Student: This site on a Campylobacter hemerythrin family protein poses a chemical problem: how do you cover oily and aromatic side chains on several helices while accommodating the charges among them?

The target is: MFELAAKVEHIFDKPVHRDEIKALLADFFNYMKYHFDDEEKYMQFIRYPDFERHRQIHKEIIQSMIKIIQNIKTTNDLKEKLYIMVKNGF

The starting minibinder, 63 residues long, is: MSPAERLERDARQTPGLITAFMNIVAALEFFDTSPGVSEEERRRVVDAYLRAALRIVRPVEAQ

Structure prediction before any mutation:
């Protein structure tokens, strides 16, 4: 269950703890995996011509997110990579 | 919904979701780089980042 907006709103009701923000980050990561998996299943179903390229881009985004979550202070290059992907729309 | 419309919707959502993720990262990064701030300042900064993320996520989940 994802309900990300509700999870963000729940944090406003409490004193702020780092562990709760980290848990929210994990929830966004899991939603992004689900979003990509759903899109890829649909692309595969319709035999989308650039499916493998999109799948590889999704893998790189997920890998970047994992490394950022694991080590925020030392991942500036990965953060820049994600910003470039956002700007270029893949 | 047509196949093209579904793919366009999904593609349009991804940049926003990454941006929301990066706002949450910025909130967590604040905890790691600002250990001496008051609870009031911490709440203010974290809330600003989380509200930026919420503005993105709320319309995505409403679809």
């Amino acid at each position: 269950m994802f309900e990300l907006a509700a999870k963000v709103e729940h944090i406003f009701d409490k004193p702020v703890h780092r562990d709760e923000i980290k848990a929210l980050l994990a929830d966004f990561f899991n939603y992004m995996k689900y979003h990509f998996d759903d899109e890829e299943k649909y692309m595969q179903f319709i035999r989308y011509p650039d499916f493998e390229r999109h799948r590889q881009i999704h893998k790189e985004i997920i890998q970047s997110m994992i490394k950022i979550i694991q080590n925020i202070k030392t991942t500036n290059d990965l953060k820049e990579k994600l910003y470039i992907m956002v700007k270029n729309g893949f | 919904m047509s196949p093209a419309e579904r793919l366009e919707r999904d593609a349009r959502q991804t940049p926003g979701l990454i941006t929301a993720f990066m706002n949450i990262v910025a909130a967590l990064e604040f905890f790691d780089t600002s250990p001496g701030v008051s609870e009031e300042e911490r709440r203010r900064v974290v809330d600003a980042y989380l509200r930026a993320a919420l503005r993105i996520v709320r319309p995505v989940e409403a679809q």

Tutor: Two binder helices share the job. All the structures and binding effects here come from computation, not measurement.

Student: True or false: with E39T, the binder no longer binds as well as the starting design.

Tutor: False; predicted binding is about the same. Binder Glu39 only grazes target Val16, and threonine makes no lasting contact, so little seems at stake. The swap is not kept.

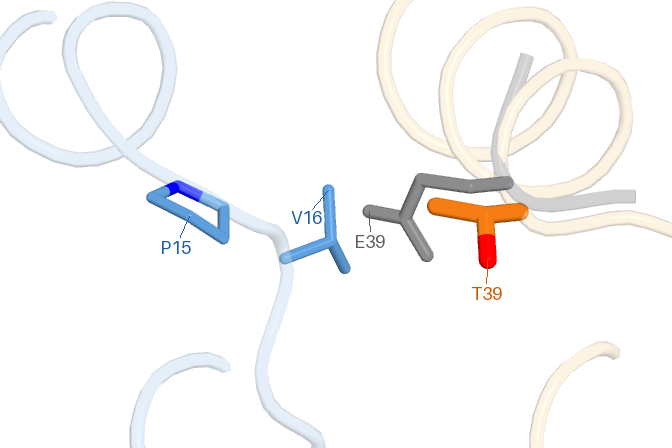
E39T near target Pro15 and Val16, with the old side chain gray, the new one orange and target residues blue. Only one of the repeated predictions is pictured each time, with dashes for its possible hydrogen bonds; the text goes by what most predictions agree on, which may be fewer bonds.

Student: After D10H, D32Q and E61Y, does it bind more or less avidly?

Tutor: Far less avidly, the prediction says. Binder His10 hydrogen-bonds to target His35, but Gln32 gives up a salt bridge to target Arg18, and Tyr61 loses glutamate's hydrogen bonds to the target backbone at Glu3, Leu4 and Ala5. Either loss could matter.

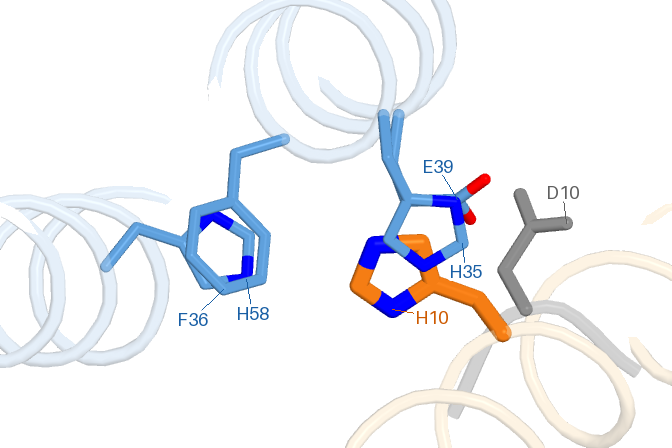
D10H beside target His35, Phe36 and Glu39.

Student: Tighter or looser after V25A and R58T?

Tutor: Looser, as modelled. Binder Ala25 still touches target Leu25 but no longer reaches Ile68, while binder Thr58 cannot replace arginine's salt bridge to target Glu9.

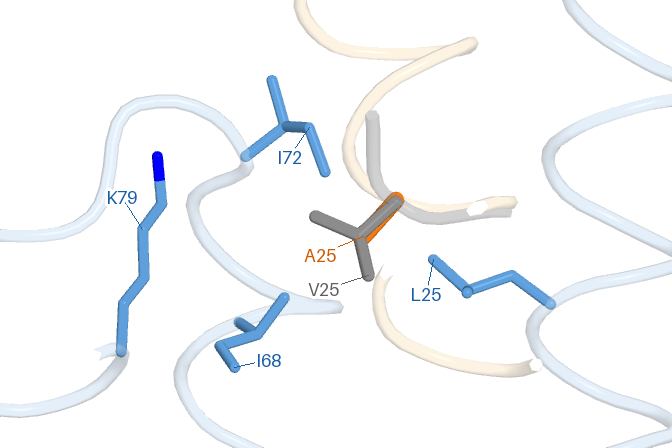
V25A among target Leu25, Ile68 and Ile72.

Student: How does a variant with L17W and R58Y compare with the best design so far?

Tutor: It probably underperforms. Binder Trp17 adds target Phe28 to leucine's contacts, while binder Tyr58 trades the bridge to target Glu9 for contacts with Met1 and Leu4. Both variants that replace binder Arg58 suffer, though neither isolates it.

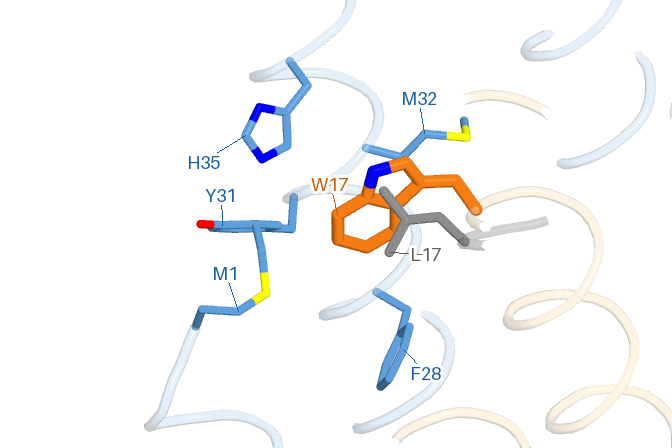
L17W beside target Phe28, Tyr31, Met32 and His35.

Student: True or false: F31D weakens binding.

Tutor: True, predicted binding is much weaker. Binder Phe31 lies against target Val16, His17, Arg18 and Ile21, whereas aspartate merely brushes Arg18. An opposite charge nearby apparently cannot replace a ring's broad surface.

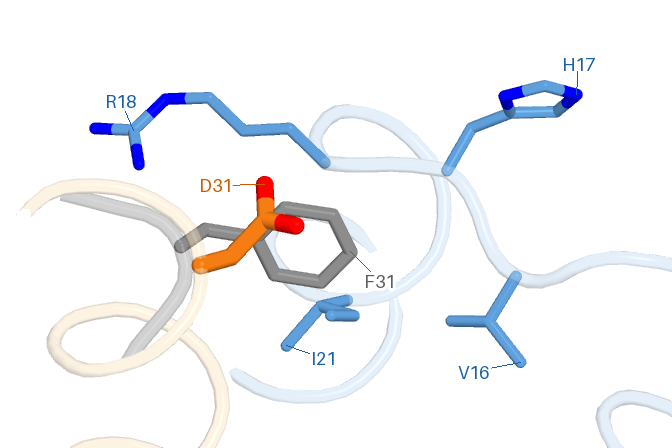
F31D near target Val16, His17, Arg18 and Ile21.

Student: More or less avid with L7F, I24A and L50Y?

Tutor: Far less, by prediction. Originally, binder Leu7 meets target Tyr42, Met43 and Tyr48; binder Ile24 meets target Leu24, Leu25 and Phe28; and binder Leu50 meets target Ile11 and Phe12. The variant has no reliable placement, so crowding by the rings or a gap left by alanine is only a guess.

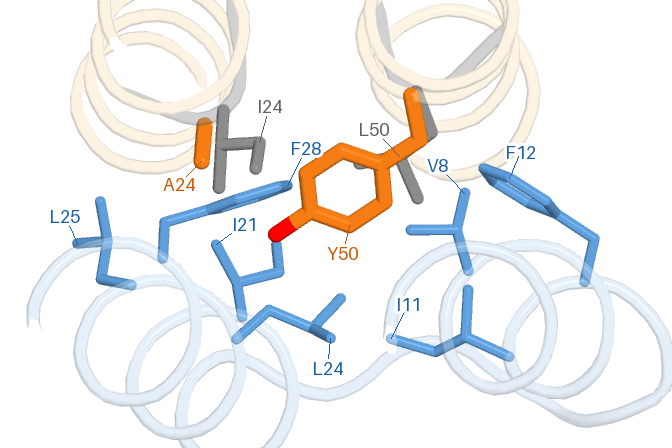
L50Y and I24A with target Ile11, Phe12, Leu24, Leu25 and Phe28.

Student: Tighter or looser after R43S?

Tutor: Looser, in the model. Binder Arg43 hydrogen-bonds to the target backbone at Ile11 and Lys14 and leans on Val16. Serine keeps none of this, presumably because it is too short.

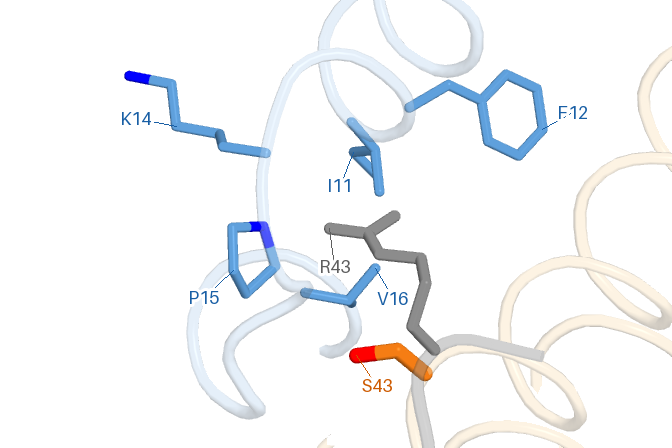
R43S near target Ile11, Lys14 and Val16.

Student: Evaluate F21W against the best design so far.

Tutor: It probably matches it. Binder Trp21 keeps phenylalanine's contacts with target Leu25, Met65, Ile68 and Ile69 and adds Phe28. This oily patch seems to accept a larger ring without rewarding it, so phenylalanine stays.

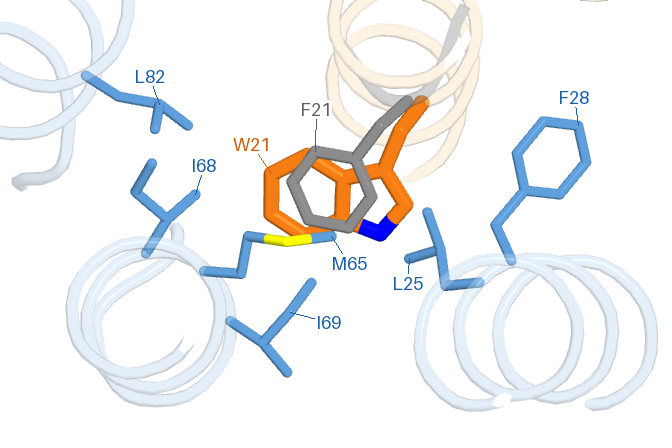
F21W among target Leu25, Phe28, Met65, Ile68 and Ile69.

Student: True or false: with E29V, D32M and L54K, it binds less well.

Tutor: True, and the predicted drop is large. Binder Glu29 and Asp32 originally form salt bridges with target Lys79 and Arg18, and binder Leu54 rests on target Ala5, Val8 and Glu9. Removing both acids and putting a charge on a partly oily patch could each hurt, but the new complex is too uncertain to interpret.

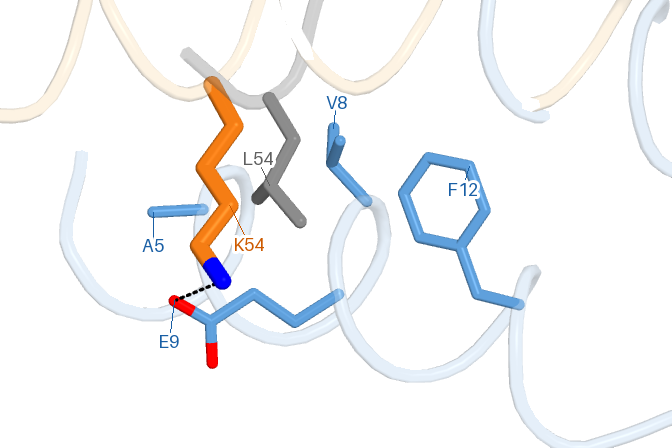
L54K with target Ala5, Val8, Glu9 and Phe12.

Student: After L7W and I24M, is binding more or less avid?

Tutor: Less avid, the model suggests. Binder Trp7 keeps leucine's partners and adds a hydrogen bond to target Glu39, and binder Met24 keeps isoleucine's. Some packing disappears elsewhere, including binder Arg6 against target Tyr42, but the contacts offer no clear explanation.

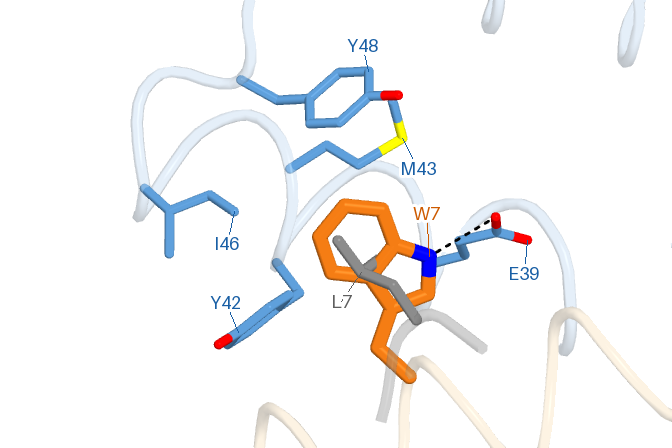
L7W beside target Glu39, Tyr42, Met43 and Tyr48.

Student: Tighter or looser with P15I?

Tutor: Tighter, as computed. Binder Pro15 touches target Val86, and isoleucine reaches Leu82 as well. That packing may help, or the benefit may come from removing proline, which interrupts a helix's hydrogen bonding. This becomes the best design so far.

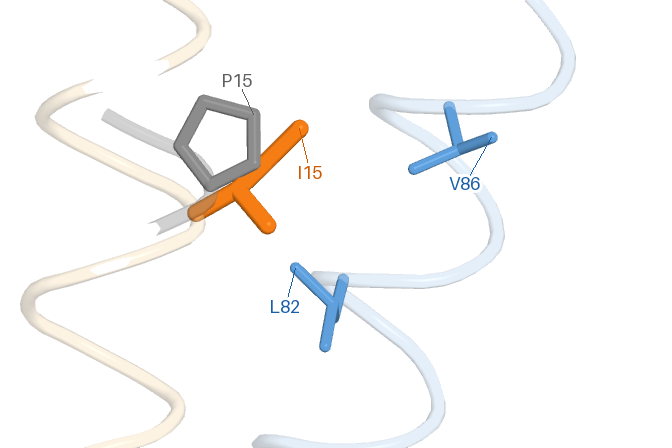
P15I beside target Leu82 and Val86.

Student: How does adding L28W, R51F and L54A compare?

Tutor: It probably underperforms. Binder Trp28 gains target Ile72, and binder Phe51 sits on target Phe12 as arginine does. Binder Ala54, however, keeps only target Val8, losing Ala5 and Glu9, which may be the cost.

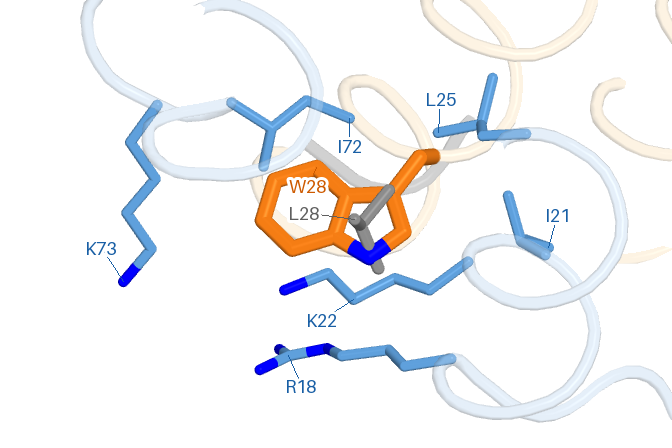
L28W among target Arg18, Ile21, Lys22 and Ile72.

Student: True or false: with I24V and F31Y, binding falls below the best design so far.

Tutor: False; it is predicted to bind better, and both swaps are carried forward. Binder Val24 retains target Leu24, Leu25 and Phe28. Binder Tyr31 keeps a ring against target Val16, His17 and Arg18, though it loses Ile21. These contacts don't explain the gain or say which swap supplies it.

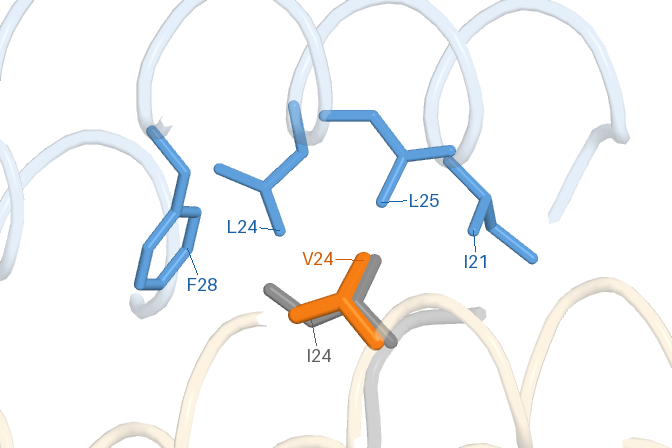
I24V beside target Ile21, Leu24, Leu25 and Phe28.

Student: More or less avid after D10Y and R43Q?

Tutor: Apparently neither; modelled binding looks unchanged, so the pair is dropped. Binder Asp10 sits near target Glu39, a like charge. Tyrosine removes that mismatch, hydrogen-bonds to target Asp38 and reaches Tyr42, but binder Arg6 loses its bridge to that aspartate. Binder Gln43 bonds to the target backbone at Val16 instead of Lys14. Gains and losses may cancel.

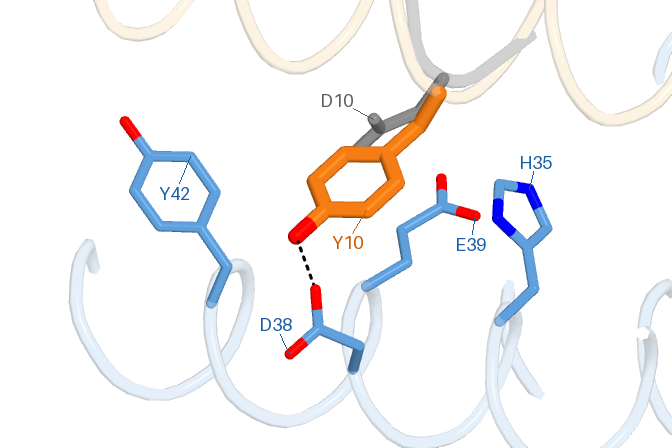
D10Y beside target His35, Asp38, Glu39 and Tyr42.

Student: Tighter or looser after A20M, R43L and E61A?

Tutor: Much looser, by prediction. Binder Met20 touches target Phe28, just as alanine does. The side chains of binder Leu43 and Ala61 cannot hydrogen-bond, so links to the target backbone at Lys14, Leu4 and Ala5 vanish, a plausible cause.

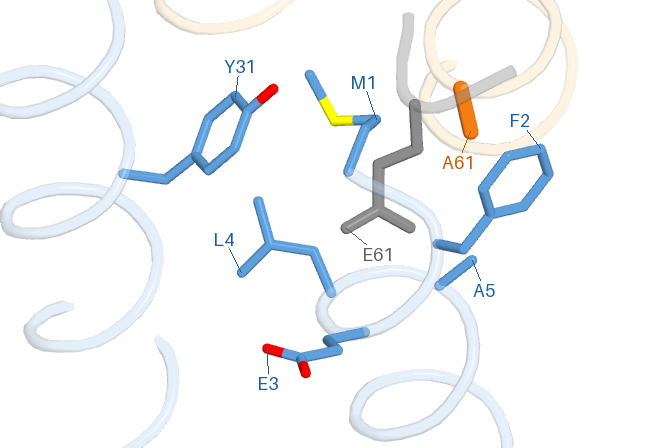
E61A near target Glu3, Leu4, Ala5 and Tyr31.

Student: Evaluate A27K against the best design so far.

Tutor: It probably falls far short. Binder Ala27 just skims target Ile21, and lysine finds no stable partner. Perhaps a long, charged side chain fits poorly beside the oily interface, but the contacts alone don't explain so large a drop.

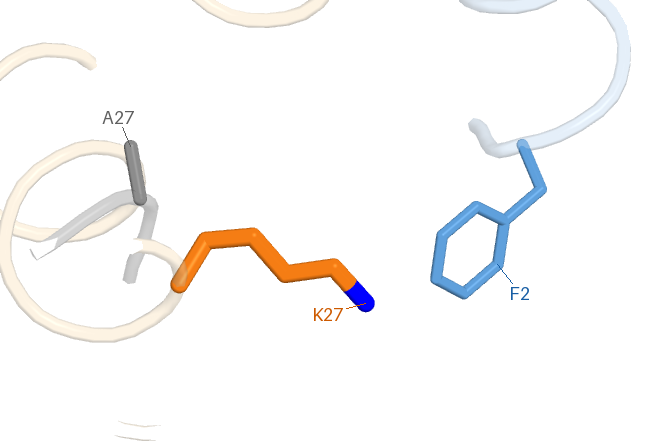
A27K with target Phe2, the old binder overlaid on the new pose.

Student: True or false: D10Y, R43Q and D47E together weaken binding.

Tutor: False; expected binding is about equal. Binder Tyr10 and Gln43 repeat their earlier contacts, and binder Glu47 lies on target Phe12 as aspartate does. The longer acid seems to add nothing, and none of these swaps is kept here.

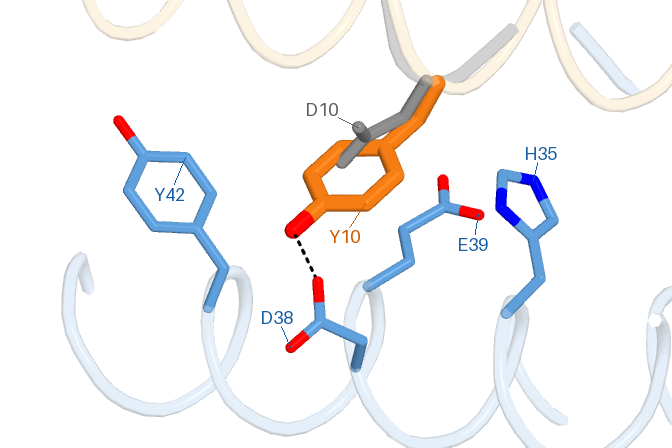
D10Y with target His35, Asp38, Glu39 and Tyr42.

Student: After D10Y, I15A and P59E, does it bind more or less avidly?

Tutor: More avidly, the prediction says, so all three stay. Binder Tyr10 again replaces charge repulsion with packing and a hydrogen bond to target Asp38. Binder Ala15 loses target Leu82 and hardly reaches Val86, suggesting that bulk there is dispensable. Binder position 59 makes no lasting contact either way, though removing proline may steady its helix. No single swap can take the credit.

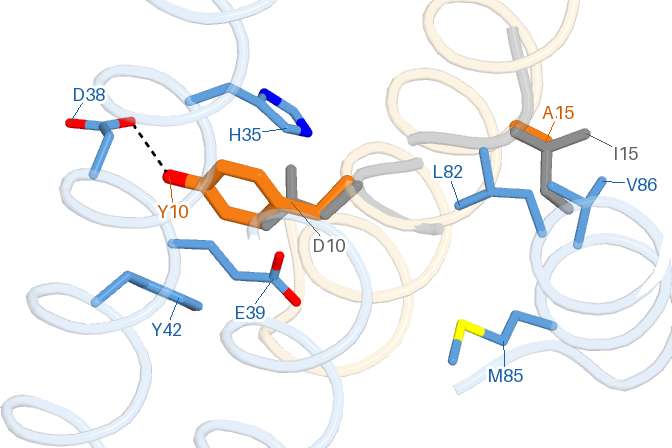
D10Y and I15A with target His35, Asp38, Glu39, Tyr42, Leu82 and Val86.

Student: Which design is best overall?

Tutor: That one, predicted to bind far better than the start. It carries D10Y, P15A, I24V, F31Y and P59E: MSPAERLERYARQTAGLITAFMNVVAALEFYDTSPGVSEEERRRVVDAYLRAALRIVREVEAQ

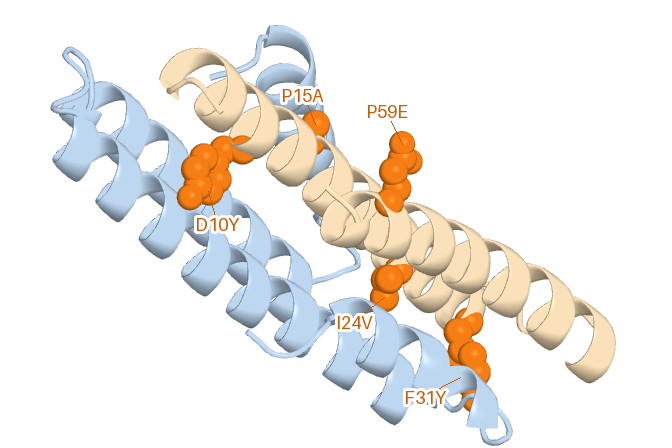
The final complex, with the target pale blue, the binder pale orange and side chains that differ from the start as orange spheres.

Student: So what does this target want from a binder?

Tutor: The predictions favor a continuous oily face: binder Leu7, Leu17, Ile18, Phe21, Val24, Val25 and Leu28 on the first helix, with Leu50, Leu54 and Val57 on the second. They favor an aromatic ring at binder position 31, a small residue at 27 and no proline at 15. Tyrosine at 10 suits the target's acidic patch, though its benefit is never isolated.

Around that face, they favor keeping binder Glu29, Asp32 and Arg58 for salt bridges and Glu61 for hydrogen bonds to the target backbone, judging from combined swaps. Binder Arg43 is preferred to serine, although its contacts fade in the final model. Avoid stripping those polar partners, placing charge at 27 or 31, or assuming that a bigger side chain with more contacts will do better.